Mutating a nanobody against a bacterial P-II family nitrogen regulator

The target, a P-II family nitrogen regulator, has this sequence: MKKIEAVIKPFKIDDVKDALGEMGIDGMTITEVKGHGRQKGHTELYRGAEYVVDFVPKVKIEMVVSEERVEEAVQAICAAARTGKVGDGKIFISPVEQVIRIRTGERDQDAI

The starting nanobody has this one: EVQLVESGGGLVQAGGSLRLSCVASGILVSQVALAWYRQPPGNERDWVATIFLKVLNYADSVKGRFTVSRDNAKNTLYLQMNSLEPEDTATYYCWDELNRIWGQGTLVTVSS

Here is the predicted structure of the unmutated complex.
């Protein structure tokens, strides 16, 4: 089992949700975050030096999928979230040792 | 083995139209996210358009002028390019998101 975390532009969240839903992935969680990277914000001048100070709003979408569905999920997220511009985000994939459904106590494949 | 073979490139005058094809083997174009990228002379590859299931996504620079589509019976991806501009001059590649495979490219030259 793998956890997929995608940090994407906020206005792409509905497109990504819809693309994942088309392939039967419905169990996901979102978190509002702010990112700092190569996407430049406002530029400030301090003592003659140019200084970039900004965090840009992003959304993190998380899900746990079986190993065989990882590449499907990645292609859906990339297809839906891409704008071709800086700041499109990143996908992080990490192993998950166990999943437990709180309501039922079901584990791993049965909990996802 | 997945293979993508582009065709349909050529020389066209500004304002003209051209239709590119990408014939796929080893995948079904109906089930995989497929994209067009382009590499202008002396520049990096830029994303152009993506098709996946019901998702159609375009770079801002081509919206309204380019249409991505597929023919499932011929297992072929298309890019219809209208109102071509000299800035559209590039080698165009098709890309398989799932398998991370590029085609060989087809050259489009738009003369002013």
């Amino acid at each position: 089992m793998k956890k997929i975390e995608a940090v994407i532009k906020p206005f792409k969240i509905d497109d990504v949700k819809d693309a994942l839903g088309e392939m039967g992935i419905d169990g996901m969680t979102i978190t509002e975050v702010k990112g700092h990277g190569r996407q430049k914000g406002h530029t400030e001048l301090y003592r003659g030096a140019e200084y970039v100070v900004d965090f840009v709003p992003k959304v993190k979408i998380e899900m746990v999928v079986s190993e065989e569905r990882v590449e499907e999920a990645v292609q859906a997220i990339c297809a839906a979230a891409r704008t071709g511009k800086v700041g499109d985000g990143k996908i992080f994939i990490s192993p998950v040792e166990q999943v437990i459904r709180i309501r039922t106590g079901e584990r791993d494949q049965d909990a996802i | 083995e997945v293979q993508l073979v582009e065709s349909g490139g050529g020389l066209v005058q500004a304002g003209g139209s051209l239709r590119l094809s990408c014939v796929a083997s080893g995948i079904l174009v109906s089930q995989v996210a497929l994209a067009w990228y382009r590499q202008p002379p002396g520049n990096e590859r830029d994303w152009v358009a993506t098709i996946f299931l019901k998702v159609l996504n375009y770079a801002d620079s081509v919206k309204g002028r380019f249409t991505v589509s597929r023919d499932n019976a011929k297992n072929t991806l298309y890019l219809q390019m209208n109102s071509l501009e000299p800035e559209d001059t590039a080698t165009y590649y098709c890309w398989d998101e799932l398998n991370r495979i590029w085609g060989q490219g087809t050259l489009v030259t738009v003369s002013s």

Residues are numbered sequentially along each chain, without an antibody numbering scheme. All structures and binding outcomes here are computational predictions, not experimental measurements.

The site is a mostly helical surface of the target, comprising Lys12, Ala19, Glu22, Met23, Glu71, Glu72, Gln75, Ala76 and Ala79 to Ala81, followed by loop residues Arg82 to Gly84. The starting nanobody meets it with Ala33 in CDR1, Trp47 in the framework, Thr50, Phe52, Leu53 and Asn57 in CDR2, and Glu97 and Leu98 in CDR3. Each mutant carries one mutation in the nanobody and is compared with the reference, the best design up to that point.

Problem. What does Phe52→Val, in CDR2, do to the starting design?

Solution. It is strongly disfavored by the calculation. Phe52 lies against target Gln75 and Ala76, whereas the valine mutant has no reliable docked position. Valine is also hydrophobic, but is probably too small to cover the helix as the ring does.

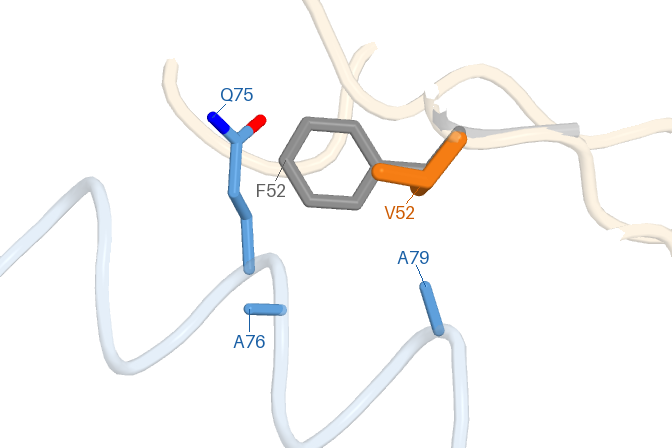
Phe52→Val is laid onto the reference pose near target Gln75, Ala76 and Ala79, with the old side chain gray, the new one orange and target residues blue. Throughout, dashed lines are the polar contacts of just the one model drawn; a bond that most other predictions lack is treated as absent in the text.

Problem. How does Phe52→Ile fare?

Solution. This mutant is expected to be a much weaker binder. The ring's contacts with target Gln75 and Ala76 give way to an uncertain pose. Isoleucine has one more carbon than valine, but its branched shape seems a poor substitute for a flat face.

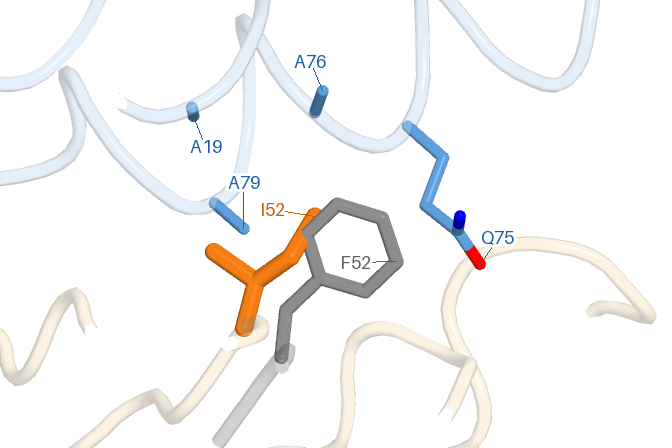
Phe52→Ile is shown with target Ala19, Gln75, Ala76 and Ala79.

Problem. And Phe52→Met?

Solution. The calculation strongly disfavors it, and cannot place the nanobody with confidence. Methionine approaches phenylalanine in size and is flexible, so hydrophobic bulk alone appears insufficient over target Gln75 and Ala76. The starting design remains the reference.

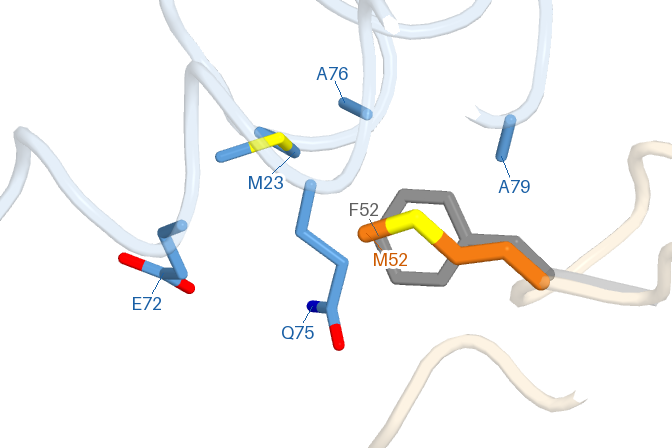
Phe52→Met is shown with target Met23, Glu72, Gln75, Ala76 and Ala79.

Problem. What follows from Glu97→Leu, in CDR3?

Solution. A much weaker binder is expected. Glu97 rests against target Gln75 and forms a salt bridge with target Arg82. Leucine cannot pair with that positive charge, which may be why no dependable pose emerges.

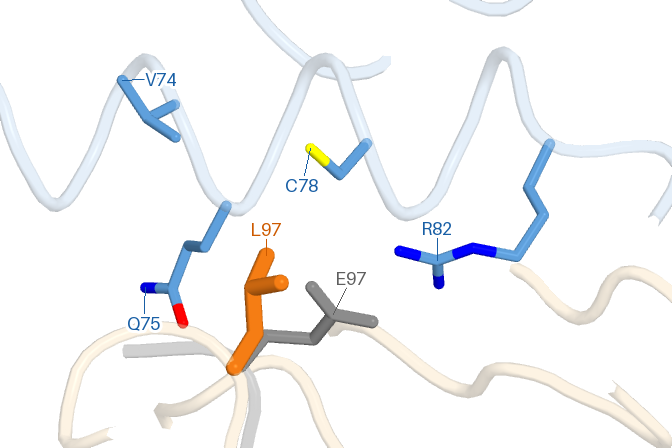
Glu97→Leu is laid onto the reference pose near target Val74, Gln75, Cys78 and Arg82.

Problem. What is the effect of Val55→Thr, in CDR2?

Solution. It is favored by the calculation and becomes the reference. Val55 only grazes target Ala19, Ala79 and Ala80, while threonine settles against Ala79 and Ala80. The two side chains are similar in shape, and a hydroxyl replacing a methyl may allow a closer fit. The gain comes even though nanobody Asn57 loses its hydrogen bond to target Lys12, and nanobody Glu97 its contact with target Gln75.

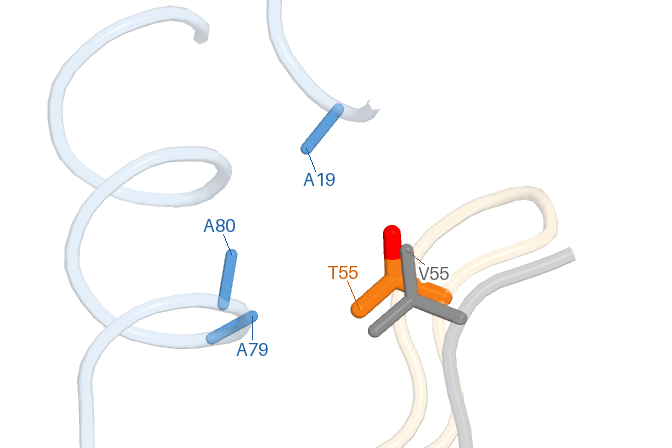
Val55→Thr is shown with target Ala19, Ala79 and Ala80.

Problem. With Thr55 in place, how does Glu97→Trp in CDR3 compare?

Solution. It is heavily disfavored by the calculation. Glu97 holds a salt bridge with target Arg82, and with tryptophan the pose becomes uncertain. An aromatic ring can stack against arginine, but here it apparently cannot replace the negative charge.

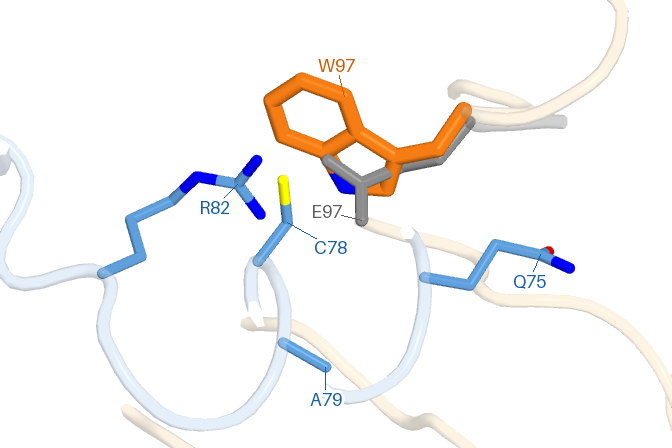
Glu97→Trp is laid onto the reference pose near target Gln75, Cys78, Ala79 and Arg82.

Problem. What comes of Leu53→Arg, in CDR2?

Solution. The mutant is expected to be a stronger binder, and is the new reference. In the previous one, Leu53 merely brushes target Met23. Arginine lies against Met23 and forms salt bridges with target Glu22 and Glu72. Its hydrocarbon stem and charged tip plausibly suit a spot where a methionine sits near acidic residues.

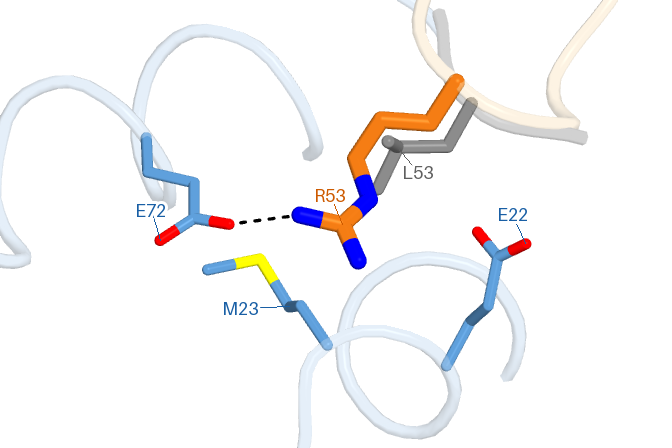
Leu53→Arg is shown with target Glu22, Met23 and Glu72.

Problem. How does Thr55→His, in CDR2, compare with this reference?

Solution. The calculation disfavors it, so Thr55 stays. Histidine leaves target Ala79 and Ala80 for Asp18, Ala19 and Glu22, hydrogen bonding to Glu22. Elsewhere, nanobody Tyr37, Arg53 and Asn57 gain hydrogen bonds to target Arg82, the Glu22 backbone and Lys12, respectively, while nanobody Thr50 loses one to Arg82. The added bonds seem not to repay the loss of a close fit against Ala79 and Ala80.

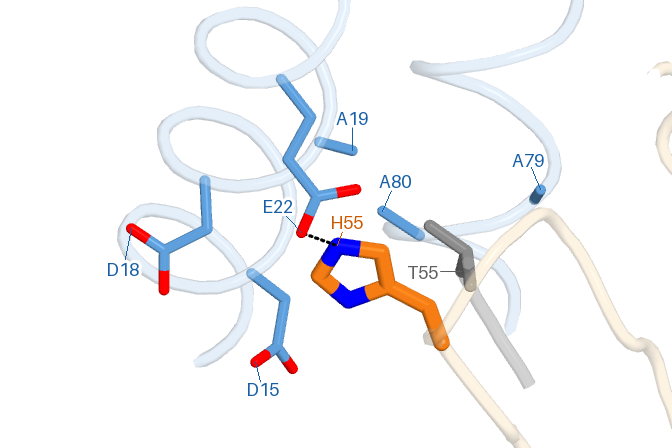
Thr55→His is shown with target Asp15, Asp18, Ala19, Glu22, Ala79 and Ala80.

Problem. What does Lys54→His do in CDR2?

Solution. The calculation is essentially indifferent, and Lys54 is kept. Lysine rests on target Glu22 without a salt bridge, and histidine only skims it. That contact probably contributes little.

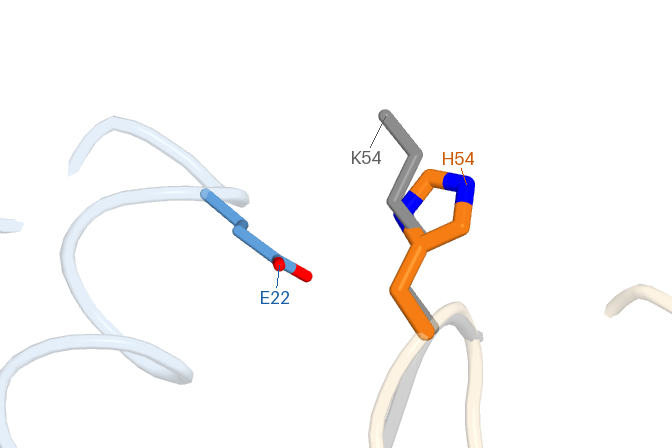
Lys54→His is shown with target Glu22.

Problem. What is the outcome of Leu98→Arg, in CDR3?

Solution. A stronger binder is expected, and Arg98 is carried forward. Both leucine and arginine lie against target Glu71 and Gln75, and nanobody Arg53 now also packs against target Glu22. A positive charge may suit the surroundings of Glu71, but no salt bridge appears there, so the contacts explain the gain only in part.

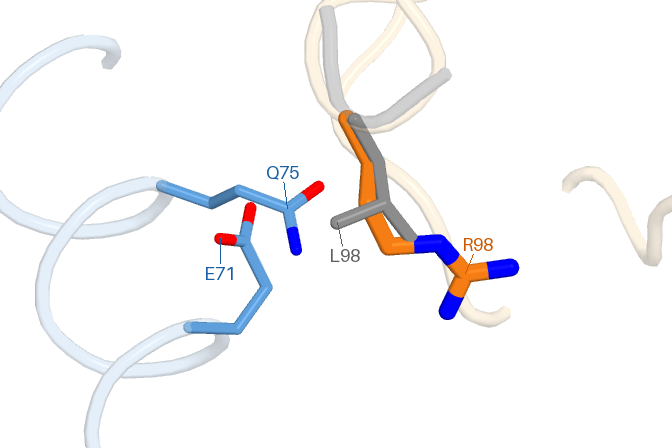
Leu98→Arg is shown with target Glu71 and Gln75.

Problem. What happens with Thr55→Arg, in CDR2?

Solution. This mutant is strongly disfavored by the calculation. Arginine gives up threonine's contacts with target Ala79 and Ala80, reaching instead to Asp18 and Ala19 and forming a salt bridge with Glu22. Meanwhile nanobody Arg53 loses both its packing and its salt bridge with Glu22. Like histidine, arginine seems too large to sit against Ala79 and Ala80, and it may also compete with Arg53 for the same partner.

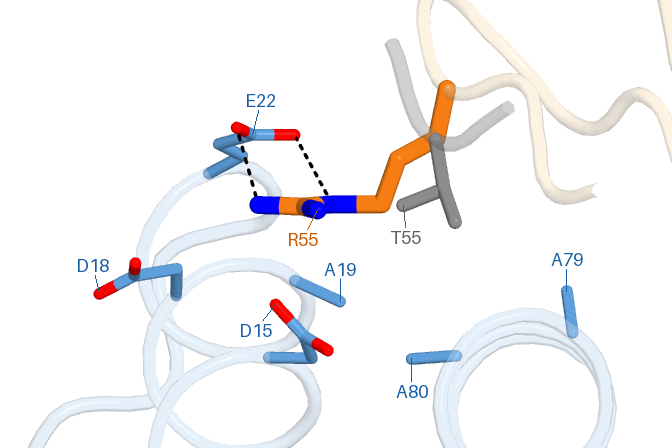
Thr55→Arg is shown with target Asp15, Asp18, Ala19, Glu22, Ala79 and Ala80.

Problem. How does the reference respond to Phe52→Ala, in CDR2?

Solution. It is expected to become a far weaker binder. Phe52 by now covers target Glu72, Gln75 and Ala76. With alanine, the nanobody docks differently and position 52 touches target Glu22 instead, suggesting that the ring helps set the orientation of the whole binder.

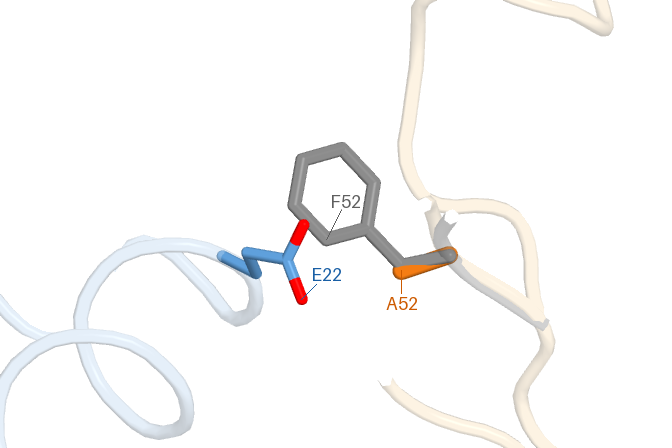
Phe52→Ala is shown near target Glu22, with the old binder laid onto the new pose.

Problem. What about Leu56→Thr, also in CDR2?

Solution. Expected binding is about the same, and Leu56 stays. Neither side chain keeps steady contact with the target, which probably explains the tolerance. A residue can belong to a binding loop without taking part in the interface.

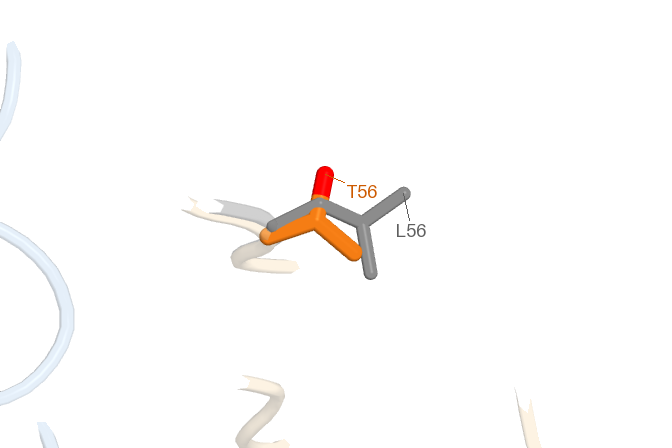
Leu56→Thr is shown with no target residue close enough to be drawn.

Problem. What does Thr50→Ile, in CDR2, bring?

Solution. The calculation favors it, making it the reference. Thr50 touches target Ala79 and hydrogen bonds to target Arg82, while isoleucine keeps only the Ala79 contact. The contacts alone do not account for the gain. Possibly the larger nonpolar side chain fills the space better, while Arg82 still has nanobody Glu97 as a partner.

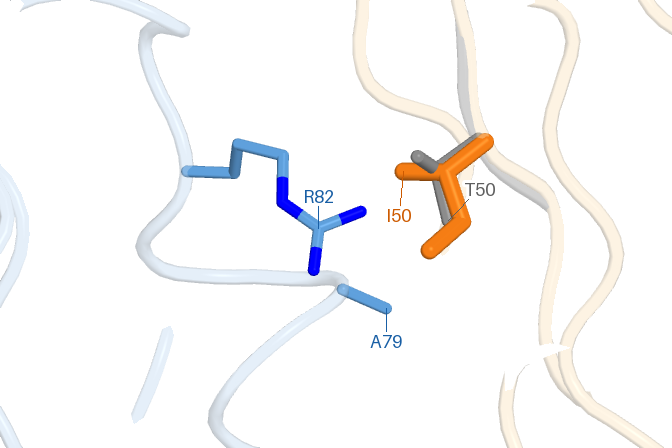
Thr50→Ile is shown with target Ala79 and Arg82.

Problem. How does Phe52→Asn, in CDR2, turn out?

Solution. It is sharply disfavored by the calculation, and no trustworthy pose replaces the one with the ring over target Glu72, Gln75 and Ala76. Asparagine offers hydrogen bonding but, like the other replacements here, lacks the broad aromatic face that this patch seems to need.

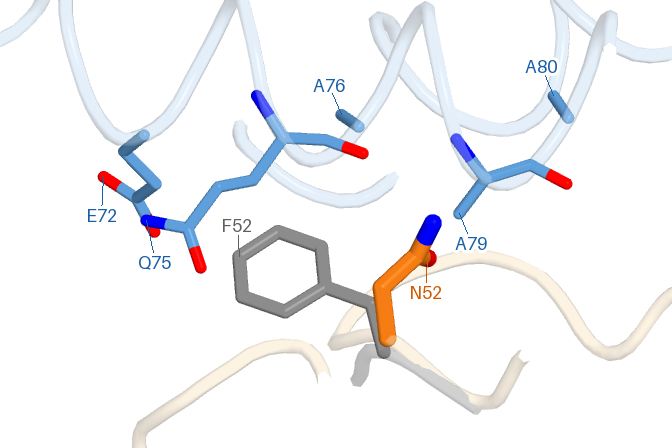
Phe52→Asn is laid onto the reference pose near target Glu72, Gln75, Ala76, Ala79 and Ala80.

Problem. What results from Glu97→Lys, in CDR3?

Solution. The mutant is expected to be a much weaker binder, and its placement is uncertain. Lysine removes the salt bridge and would bring a like charge toward target Arg82. Since uncharged leucine and tryptophan also fare badly, losing the acid may be reason enough. Glu97 is retained.

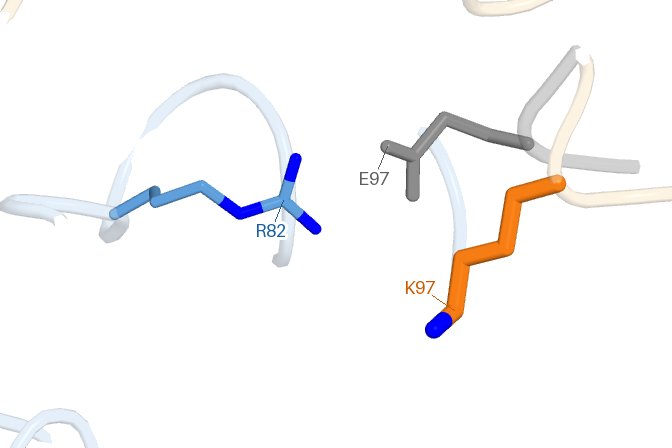
Glu97→Lys is laid onto the reference pose near target Arg82.

The best design overall combines Thr50→Ile, Leu53→Arg, Val55→Thr and Leu98→Arg. It is expected to be a much stronger binder than the starting nanobody, and its interface is predicted with confidence.

Its sequence is: EVQLVESGGGLVQAGGSLRLSCVASGILVSQVALAWYRQPPGNERDWVAIIFRKTLNYADSVKGRFTVSRDNAKNTLYLQMNSLEPEDTATYYCWDERNRIWGQGTLVTVSS

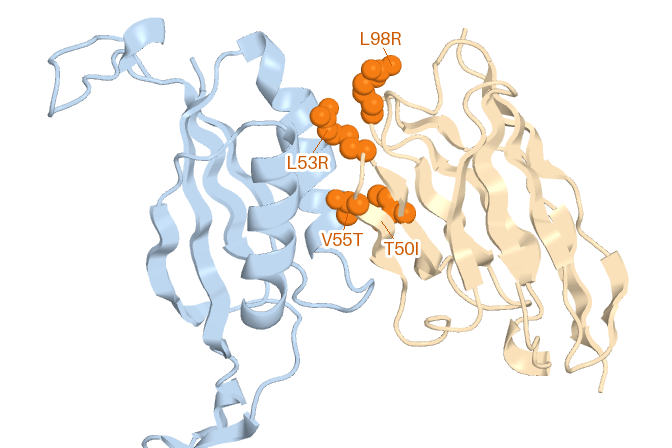
The whole final complex is shown with the target pale blue, the nanobody pale orange and the side chains that differ from the start as orange spheres.

What, then, does this target want from a binder? Above all, the predictions favor keeping phenylalanine at nanobody position 52, over target Glu72, Gln75 and Ala76, and glutamate at 97, paired with target Arg82. They favor arginine at 53, bridging target Glu22 and Glu72, and at 98, beside target Glu71 and Gln75. Against the target's alanines they prefer compact threonine at 55 and nonpolar isoleucine at 50.

Nanobody Ala33 on target Gln75, Trp47 on the target loop from Arg82 to Gly84, and Asn57 bonding to the backbone of target Ala79 and Arg82 complete the modelled interface, though none is tested by mutation. Positions 54 and 56 each tolerate the one change tried.

The predictions argue against nonaromatic residues at 52, removing the negative charge at 97, and bulky side chains at 55. A new hydrogen bond or salt bridge appears to be a poor trade when it costs a close fit or takes a neighbor's partner.